# Substitutions in a minibinder against a histidine kinase/HSP90-like ATPase domain

The target is a histidine kinase/HSP90-like ATPase domain-containing protein from the bacterial family Streptosporangiaceae, and the sequence used here may cover just one domain. The binding site spans several helices and an acidic loop, mixing nonpolar patches with charged side chains.

Target sequence: MQREFPGLAEQVPAARAWVLACLPSGCPRAADVALVLTELVTNAVIHSASGAPGGSFRVQVEVTPGAVTLAVIDQGPALVPVPREPDESGWGLACIVGDLADGYEVIDDSAGRTVWCLLEWSPAP

Starting binder, 84 residues: QDAIERAYEKEMNAADKVPNKSPIILHLQFKARRTYNLVLRLRAAKAAAEGDEKLVAEIQIEEDGAIDDAYFYLGTLKRFIDAQ

On the target, one part of the site runs from E10 through P13 to R16. Another helical stretch presents A31, D32, A34, L35, T38 and E39. The loop carries E85, D87 and E88, and is followed by a helical segment with W91, C95, I96, D99 and L100. The binder faces this surface with its second and third helices.

All structures and binding effects described here are computed, not measured. Each candidate is made from the working design, meaning the best one so far, and is compared with it.

## Candidate 1: H27F and R34Y

With H27F and R34Y in binder helix 2, predicted binding is much weaker. In the working design, binder H27 hydrogen-bonds to target E39 and rests against I96, while binder R34 forms a salt bridge with target E88. Phenylalanine cannot make that hydrogen bond, and tyrosine has no positive charge. Either loss could matter, but the candidate has no reliable modelled placement in which to examine them. Neither substitution is kept.

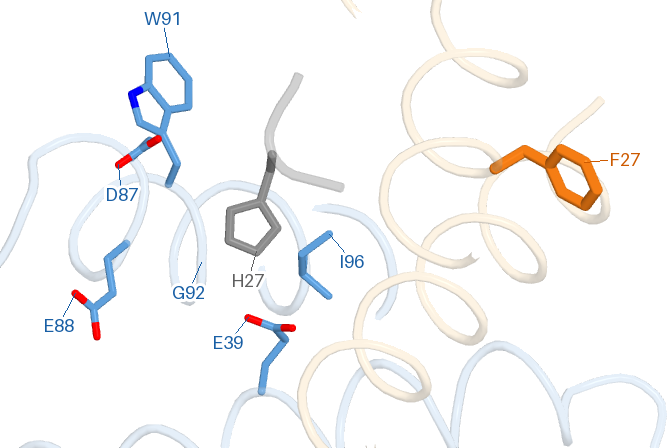
H27F, overlaid on the earlier design's pose, with the old side chain in gray, the new one in orange and target residues including E39, W91 and I96 in blue. These views use one predicted model apiece and draw its polar contacts as dashes; the text counts only contacts that most of the models share.

## Candidate 2: K31Y and D68W

The predicted effect of K31Y with D68W is strongly negative. Binder K31, in helix 2, ordinarily pairs with target E39, and binder D68, in helix 3, pairs with target R16 while lying against P13. Both salt bridges give way to bulky neutral rings, and no convincing complex emerges. Lost charge and crowding are both plausible causes, and the pair is dropped.

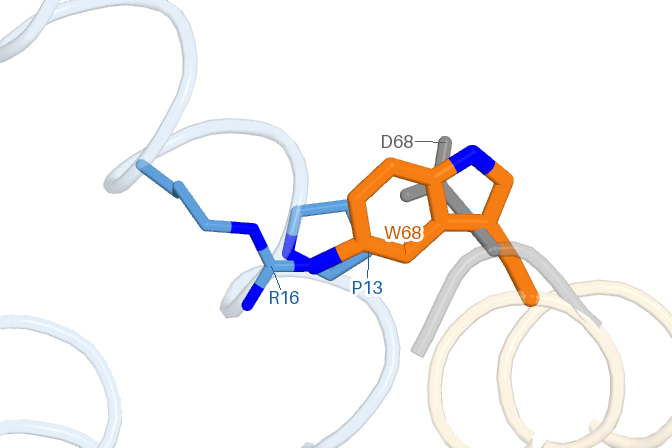
Binder substitution D68W beside target P13 and R16.

## Candidate 3: I61W and F72V

Combining I61W and F72V in helix 3 is computed to be highly unfavorable. Binder I61 lies against target E10, and binder F72 settles among target R16, A34, L35 and T38. Valine is probably too short to fill the ring's place, while tryptophan may be too large at position 61. The new contacts are uncertain, and the working design stands.

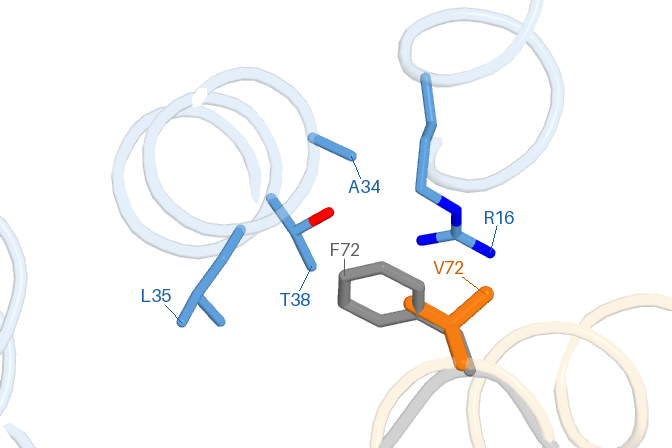
F72V superimposed on the earlier design's pose, with target R16, A34, L35 and T38.

## Candidate 4: F72H

F72H alone makes predicted affinity far lower. The phenylalanine it replaces covers the nonpolar surface of target A34 and L35 and also meets R16 and T38. Histidine keeps a flat ring but is smaller and more polar, and the binder no longer docks with any certainty. Because this substitution comes alone, it shows that position 72 matters in its own right, probably because the patch suits a large hydrophobic group. F72 stays.

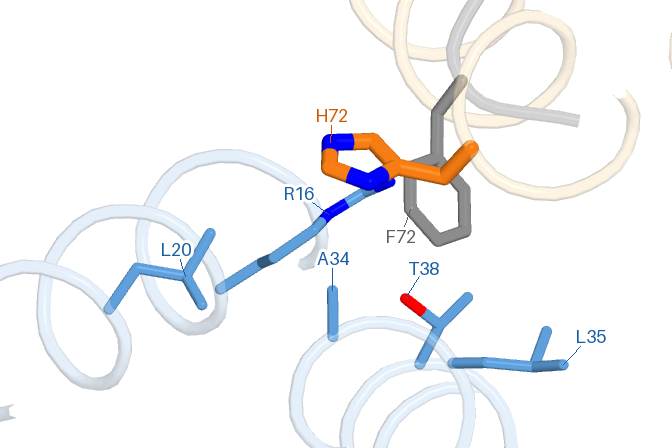
F72H among target R16, L20, A34, L35 and T38.

## Candidate 5: F72P and Y73I

For F72P with Y73I, predicted binding is again much weaker. Besides removing the F72 ring, this pair takes away binder Y73, which leans on target T38 and hydrogen-bonds to E39. Isoleucine has no hydroxyl to offer, and proline, which lacks a backbone NH, may distort helix 3. No dependable bound arrangement is found, and both substitutions are discarded.

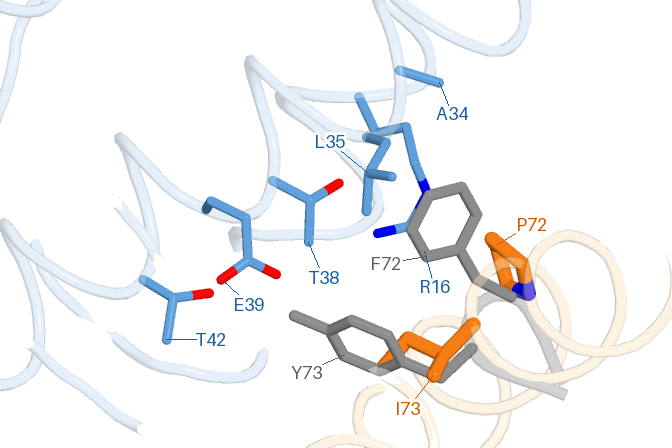
F72P and Y73I laid over the earlier design's pose, near target R16, L35, T38 and E39.

## Candidate 6: K21P and E58R

K21P, in a binder loop, and E58R, in helix 3, together have a positive predicted effect. Neither position holds a lasting contact with the target before or after, so direct contacts do not explain the gain. Proline may stiffen the loop leading into helix 2, and replacing an acid with a base may suit a site rich in carboxylates. Neither idea is tested separately. This candidate becomes the working design.

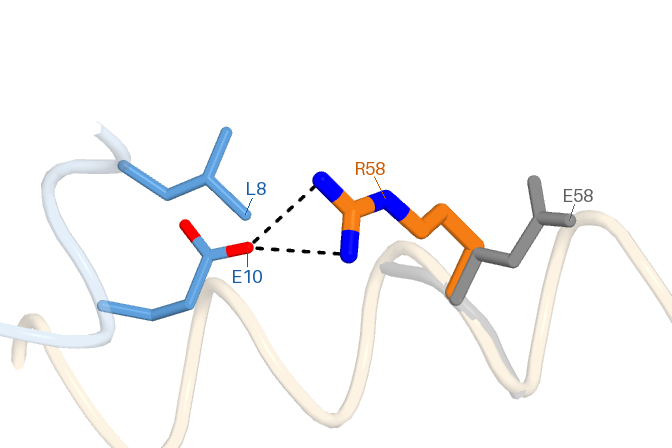
Binder substitution E58R with target L8 and E10.

## Candidate 7: F80H and I81L

Predicted affinity is lower with F80H and I81L, near the end of helix 3. In the working design, binder F80 sits against the target leucines L35 and L100, whereas histidine engages neither. Position 81 makes no persistent contact in either form. Target L35 also loses binder T76, although it picks up binder L28. Poorer hydrophobic coverage is the likely cause, and the pair is not carried forward.

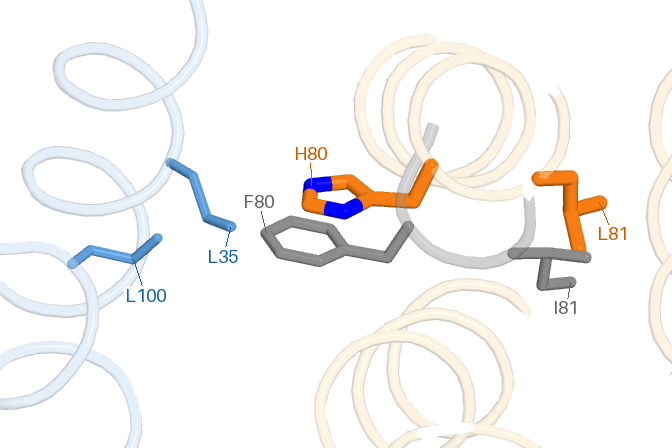
F80H and I81L with target L35 and L100.

## Candidate 8: K31H and G65Y

K31H with G65Y leaves predicted binding about the same. Binder K31 bridges to target E39 and E88 in the working design, but histidine only grazes T42. Meanwhile, tyrosine at binder position 65 lies against target E10 and P13, which glycine hardly reaches.

The changes spread further. Binder R33 gains a salt bridge to target D87, while binder I61, D68 and D69 lose their links to target E10, R16 and V12, respectively. Gains and losses may cancel, or each may be small. The working design is unchanged.

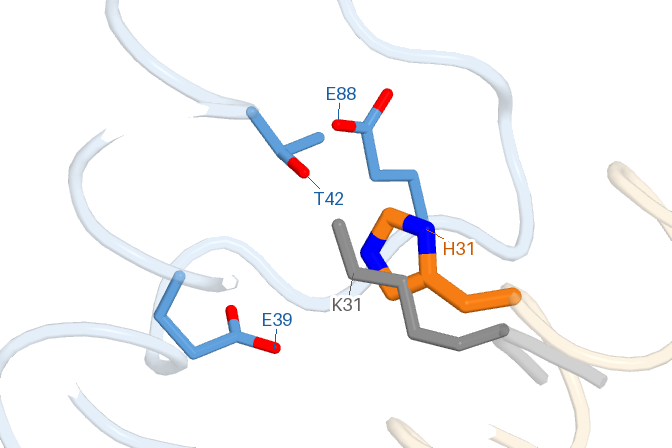
K31H near target E39, T42 and E88.

## Candidate 9: G65I and D68T

The helix 3 pair G65I and D68T is computed to be very unfavorable. Binder G65 just brushes target E10 and P13, and binder D68 contacts P13 and pairs with R16. The candidate cannot be placed reliably. Threonine removes the charge, but candidate 8 loses the same salt bridge with no net penalty, so that may not be the whole explanation. Both new residues are beta-branched, which could strain the helix or crowd target P13. Neither is retained.

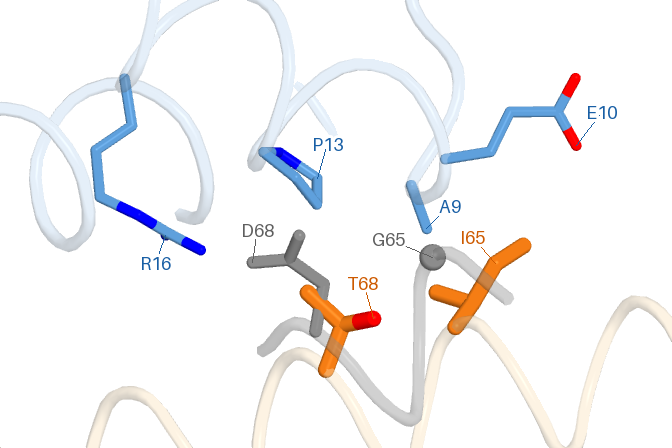
D68T and G65I with target A9, E10, P13 and R16.

## Candidate 10: P23K and F80V

P23K with F80V gives much lower predicted affinity. Binder P23, early in helix 2, makes only glancing contact with target C95, and lysine there reaches W91 instead. Valine at position 80 lets go of target L35 and L100. Binder D69, Y73 and T76 also lose their packing against target V12, T38 and L35, respectively, though binder L28 gains contact with L35. As in candidate 7, losing F80 appears to loosen helix 3, but P23K may contribute too. The candidate is set aside.

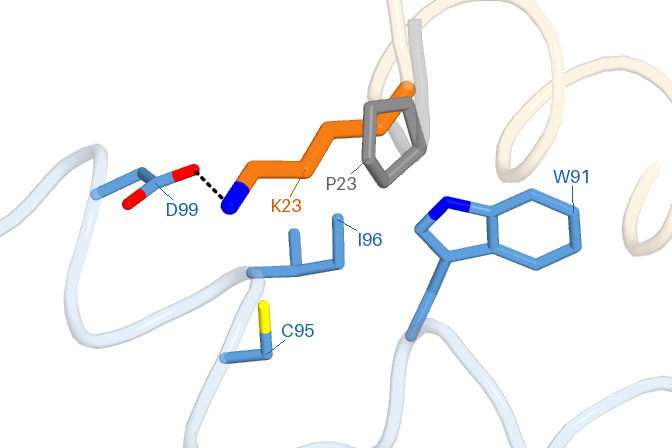
P23K alongside target W91, C95, I96 and D99.

## Candidate 11: E9R and L38S

With E9R in binder helix 1 and L38S in helix 2, predicted binding is stronger. The contacts offer no explanation, since neither the old nor the new residues consistently touch the target. Like E58R, E9R makes the binder's net charge more positive, which might help at a distance against an acidic site. An effect of L38S on the binder's own structure is also possible. Both join K21P and E58R in the working design.

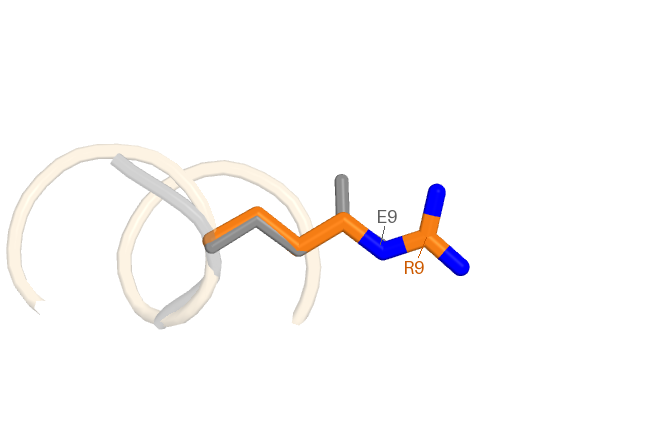
Binder substitution E9R, with no target residue near enough to appear.

## Candidate 12: I24K and E62Y

The predicted effect of I24K with E62Y is sharply negative. Binder I24 nestles against target C95, I96 and D99, and binder E62 sits close to the like charge of target E10. Tyrosine should remove that repulsion, yet no well-defined complex results. A reasonable inference is that a charged lysine suits the largely nonpolar surface of C95 and I96 poorly, although the bulk of tyrosine could also be responsible. Both substitutions are left behind.

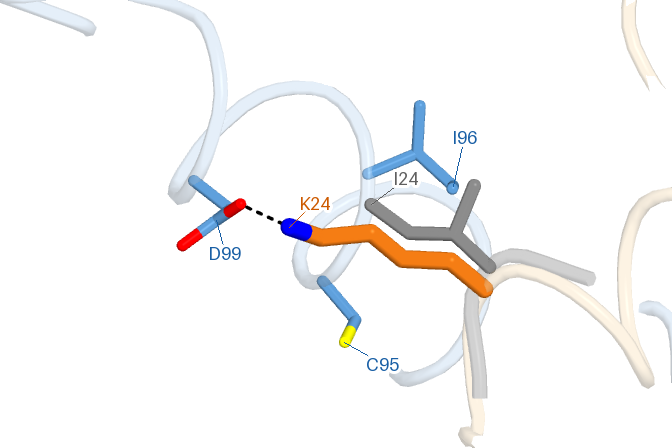
I24K next to target C95, I96 and D99.

## Candidate 13: F72E and T76Y

Predicted affinity falls steeply with F72E and T76Y. Binder F72 and T76 lie a helical turn apart, and both rest on target L35. Glutamate might seem a partner for target R16, but it would also put a charge against A34 and L35. The candidate's placement is unresolved, so the role of the larger residue at 76 is unclear. The result agrees with the sensitivity seen for F72H, and the working design stands.

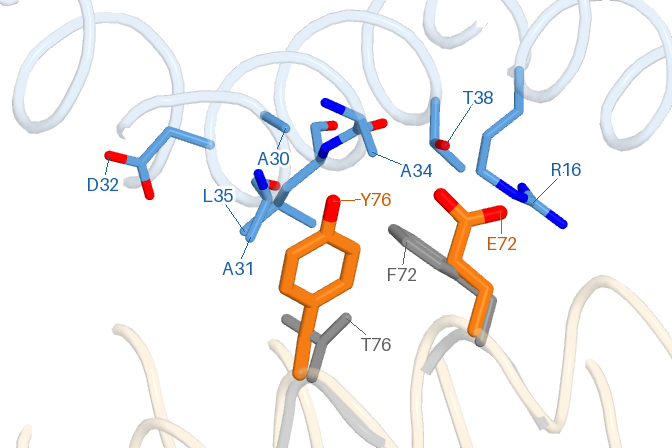
F72E and T76Y overlaid on the earlier design's pose, with target residues including R16, A31, A34 and L35.

## Candidate 14: R34N and Y73N

Introducing R34N and Y73N is computed to be strongly unfavorable. The salt bridge from binder R34 to target E88 disappears, as do the packing of binder Y73 against target T38 and its hydrogen bond to E39. Neither asparagine keeps hold of the target, probably because the side chain, although polar, is too short. Added packing between binder K31 and target E39 does not make up the difference, and the pair is dropped.

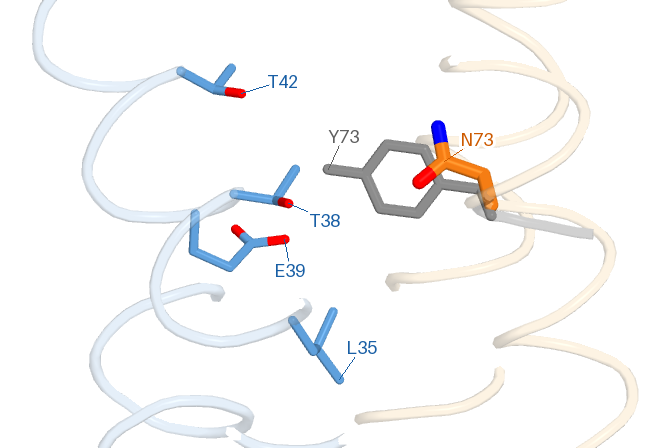
Y73N with target L35, T38, E39 and T42.

## Candidate 15: K31M

K31M alone gives higher predicted affinity. Binder K31 forms a salt bridge with target E39, whereas methionine only skims E39 and T42, so the contacts alone would not suggest a gain. However, a salt bridge at an interface must repay the cost of stripping water from its charges. Target E39 already has hydrogen-bond partners in binder H27 and Y73, so a flexible, neutral side chain may be the cheaper neighbor. This fits the tolerated loss of lysine in candidate 8, while the decline in candidate 2 could reflect tyrosine's bulk or D68W. K31M enters the working design.

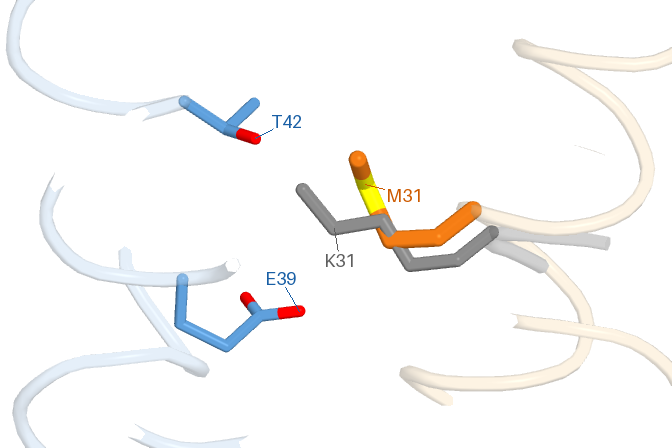
K31M beside target E39 and T42.

## Candidate 16: F30D

The predicted effect of F30D is roughly neutral. Binder F30 lies along target loop residues E85, D87 and E88, while aspartate makes only marginal contact with E88. Elsewhere, binder R34 and R58 gain salt bridges to target D87 and E10, respectively, and binder L28 meets target L35, but binder H27 loses target W91. These shifts may offset the missing ring, or the ring may add little against so polar a loop. The working design keeps F30.

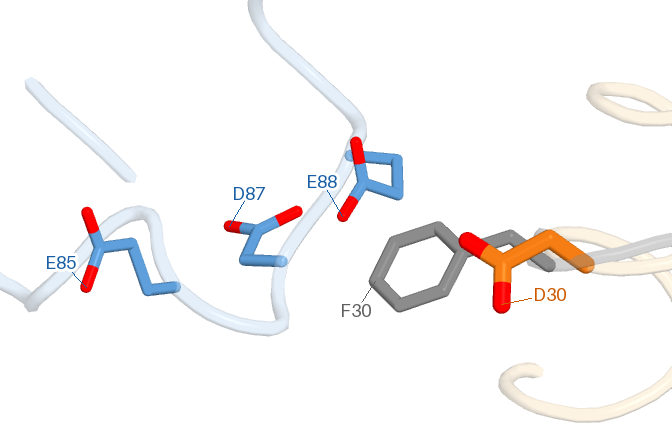
F30D with target E85, D87 and E88.

## The resulting design

The best design overall is candidate 15, which carries E9R, K21P, K31M, L38S and E58R. Its predicted binding is much stronger than that of the starting binder, and its interface is modelled with confidence.

Final sequence: QDAIERAYRKEMNAADKVPNPSPIILHLQFMARRTYNSVLRLRAAKAAAEGDEKLVARIQIEEDGAIDDAYFYLGTLKRFIDAQ

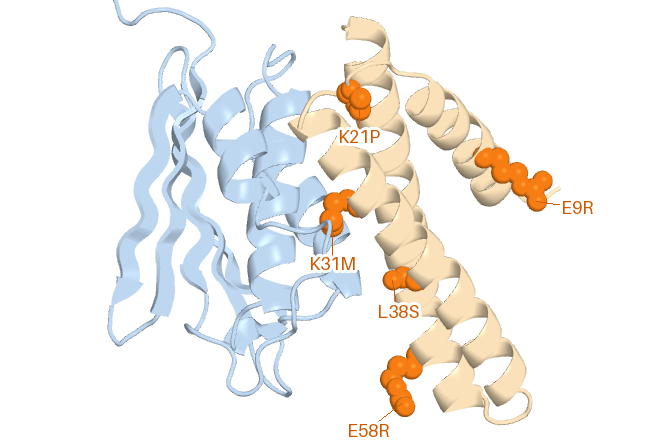
The whole final complex, with the target in pale blue, the binder in pale orange and side chains that differ from the start as orange spheres.

## What this target wants from a binder

Along binder helix 3, the predictions favor large hydrophobic side chains around target L35. The clearest case is F72, where even histidine alone is computed to be very costly. Paired substitutions also support F80 against target L35 and L100, and Y73 reaching target T38 and E39. Complementary charges flank this core in the model, with binder D68 and D69 meeting target R16 and binder R79 meeting target D32, although positions 69 and 79 are never varied.

Along helix 2, the predictions favor nonpolar I24 against target C95 and I96, hydrogen-bonding H27 at target E39, and a long, positive R34 at target E88, all on the evidence of paired changes. Position 31 does better with neutral methionine than with lysine, and position 30 accepts either phenylalanine or aspartate. Outside the direct contacts, both favorable pairs replace a glutamate with arginine, which suggests a preference for a less negative binder without proving it.

The predictions argue against small, polar or helix-breaking residues at 72, and against shrinking F80 or Y73. More tentatively, they disfavor a charge at 24, the loss of charge at 34, and beta-branched residues at 65 and 68 together.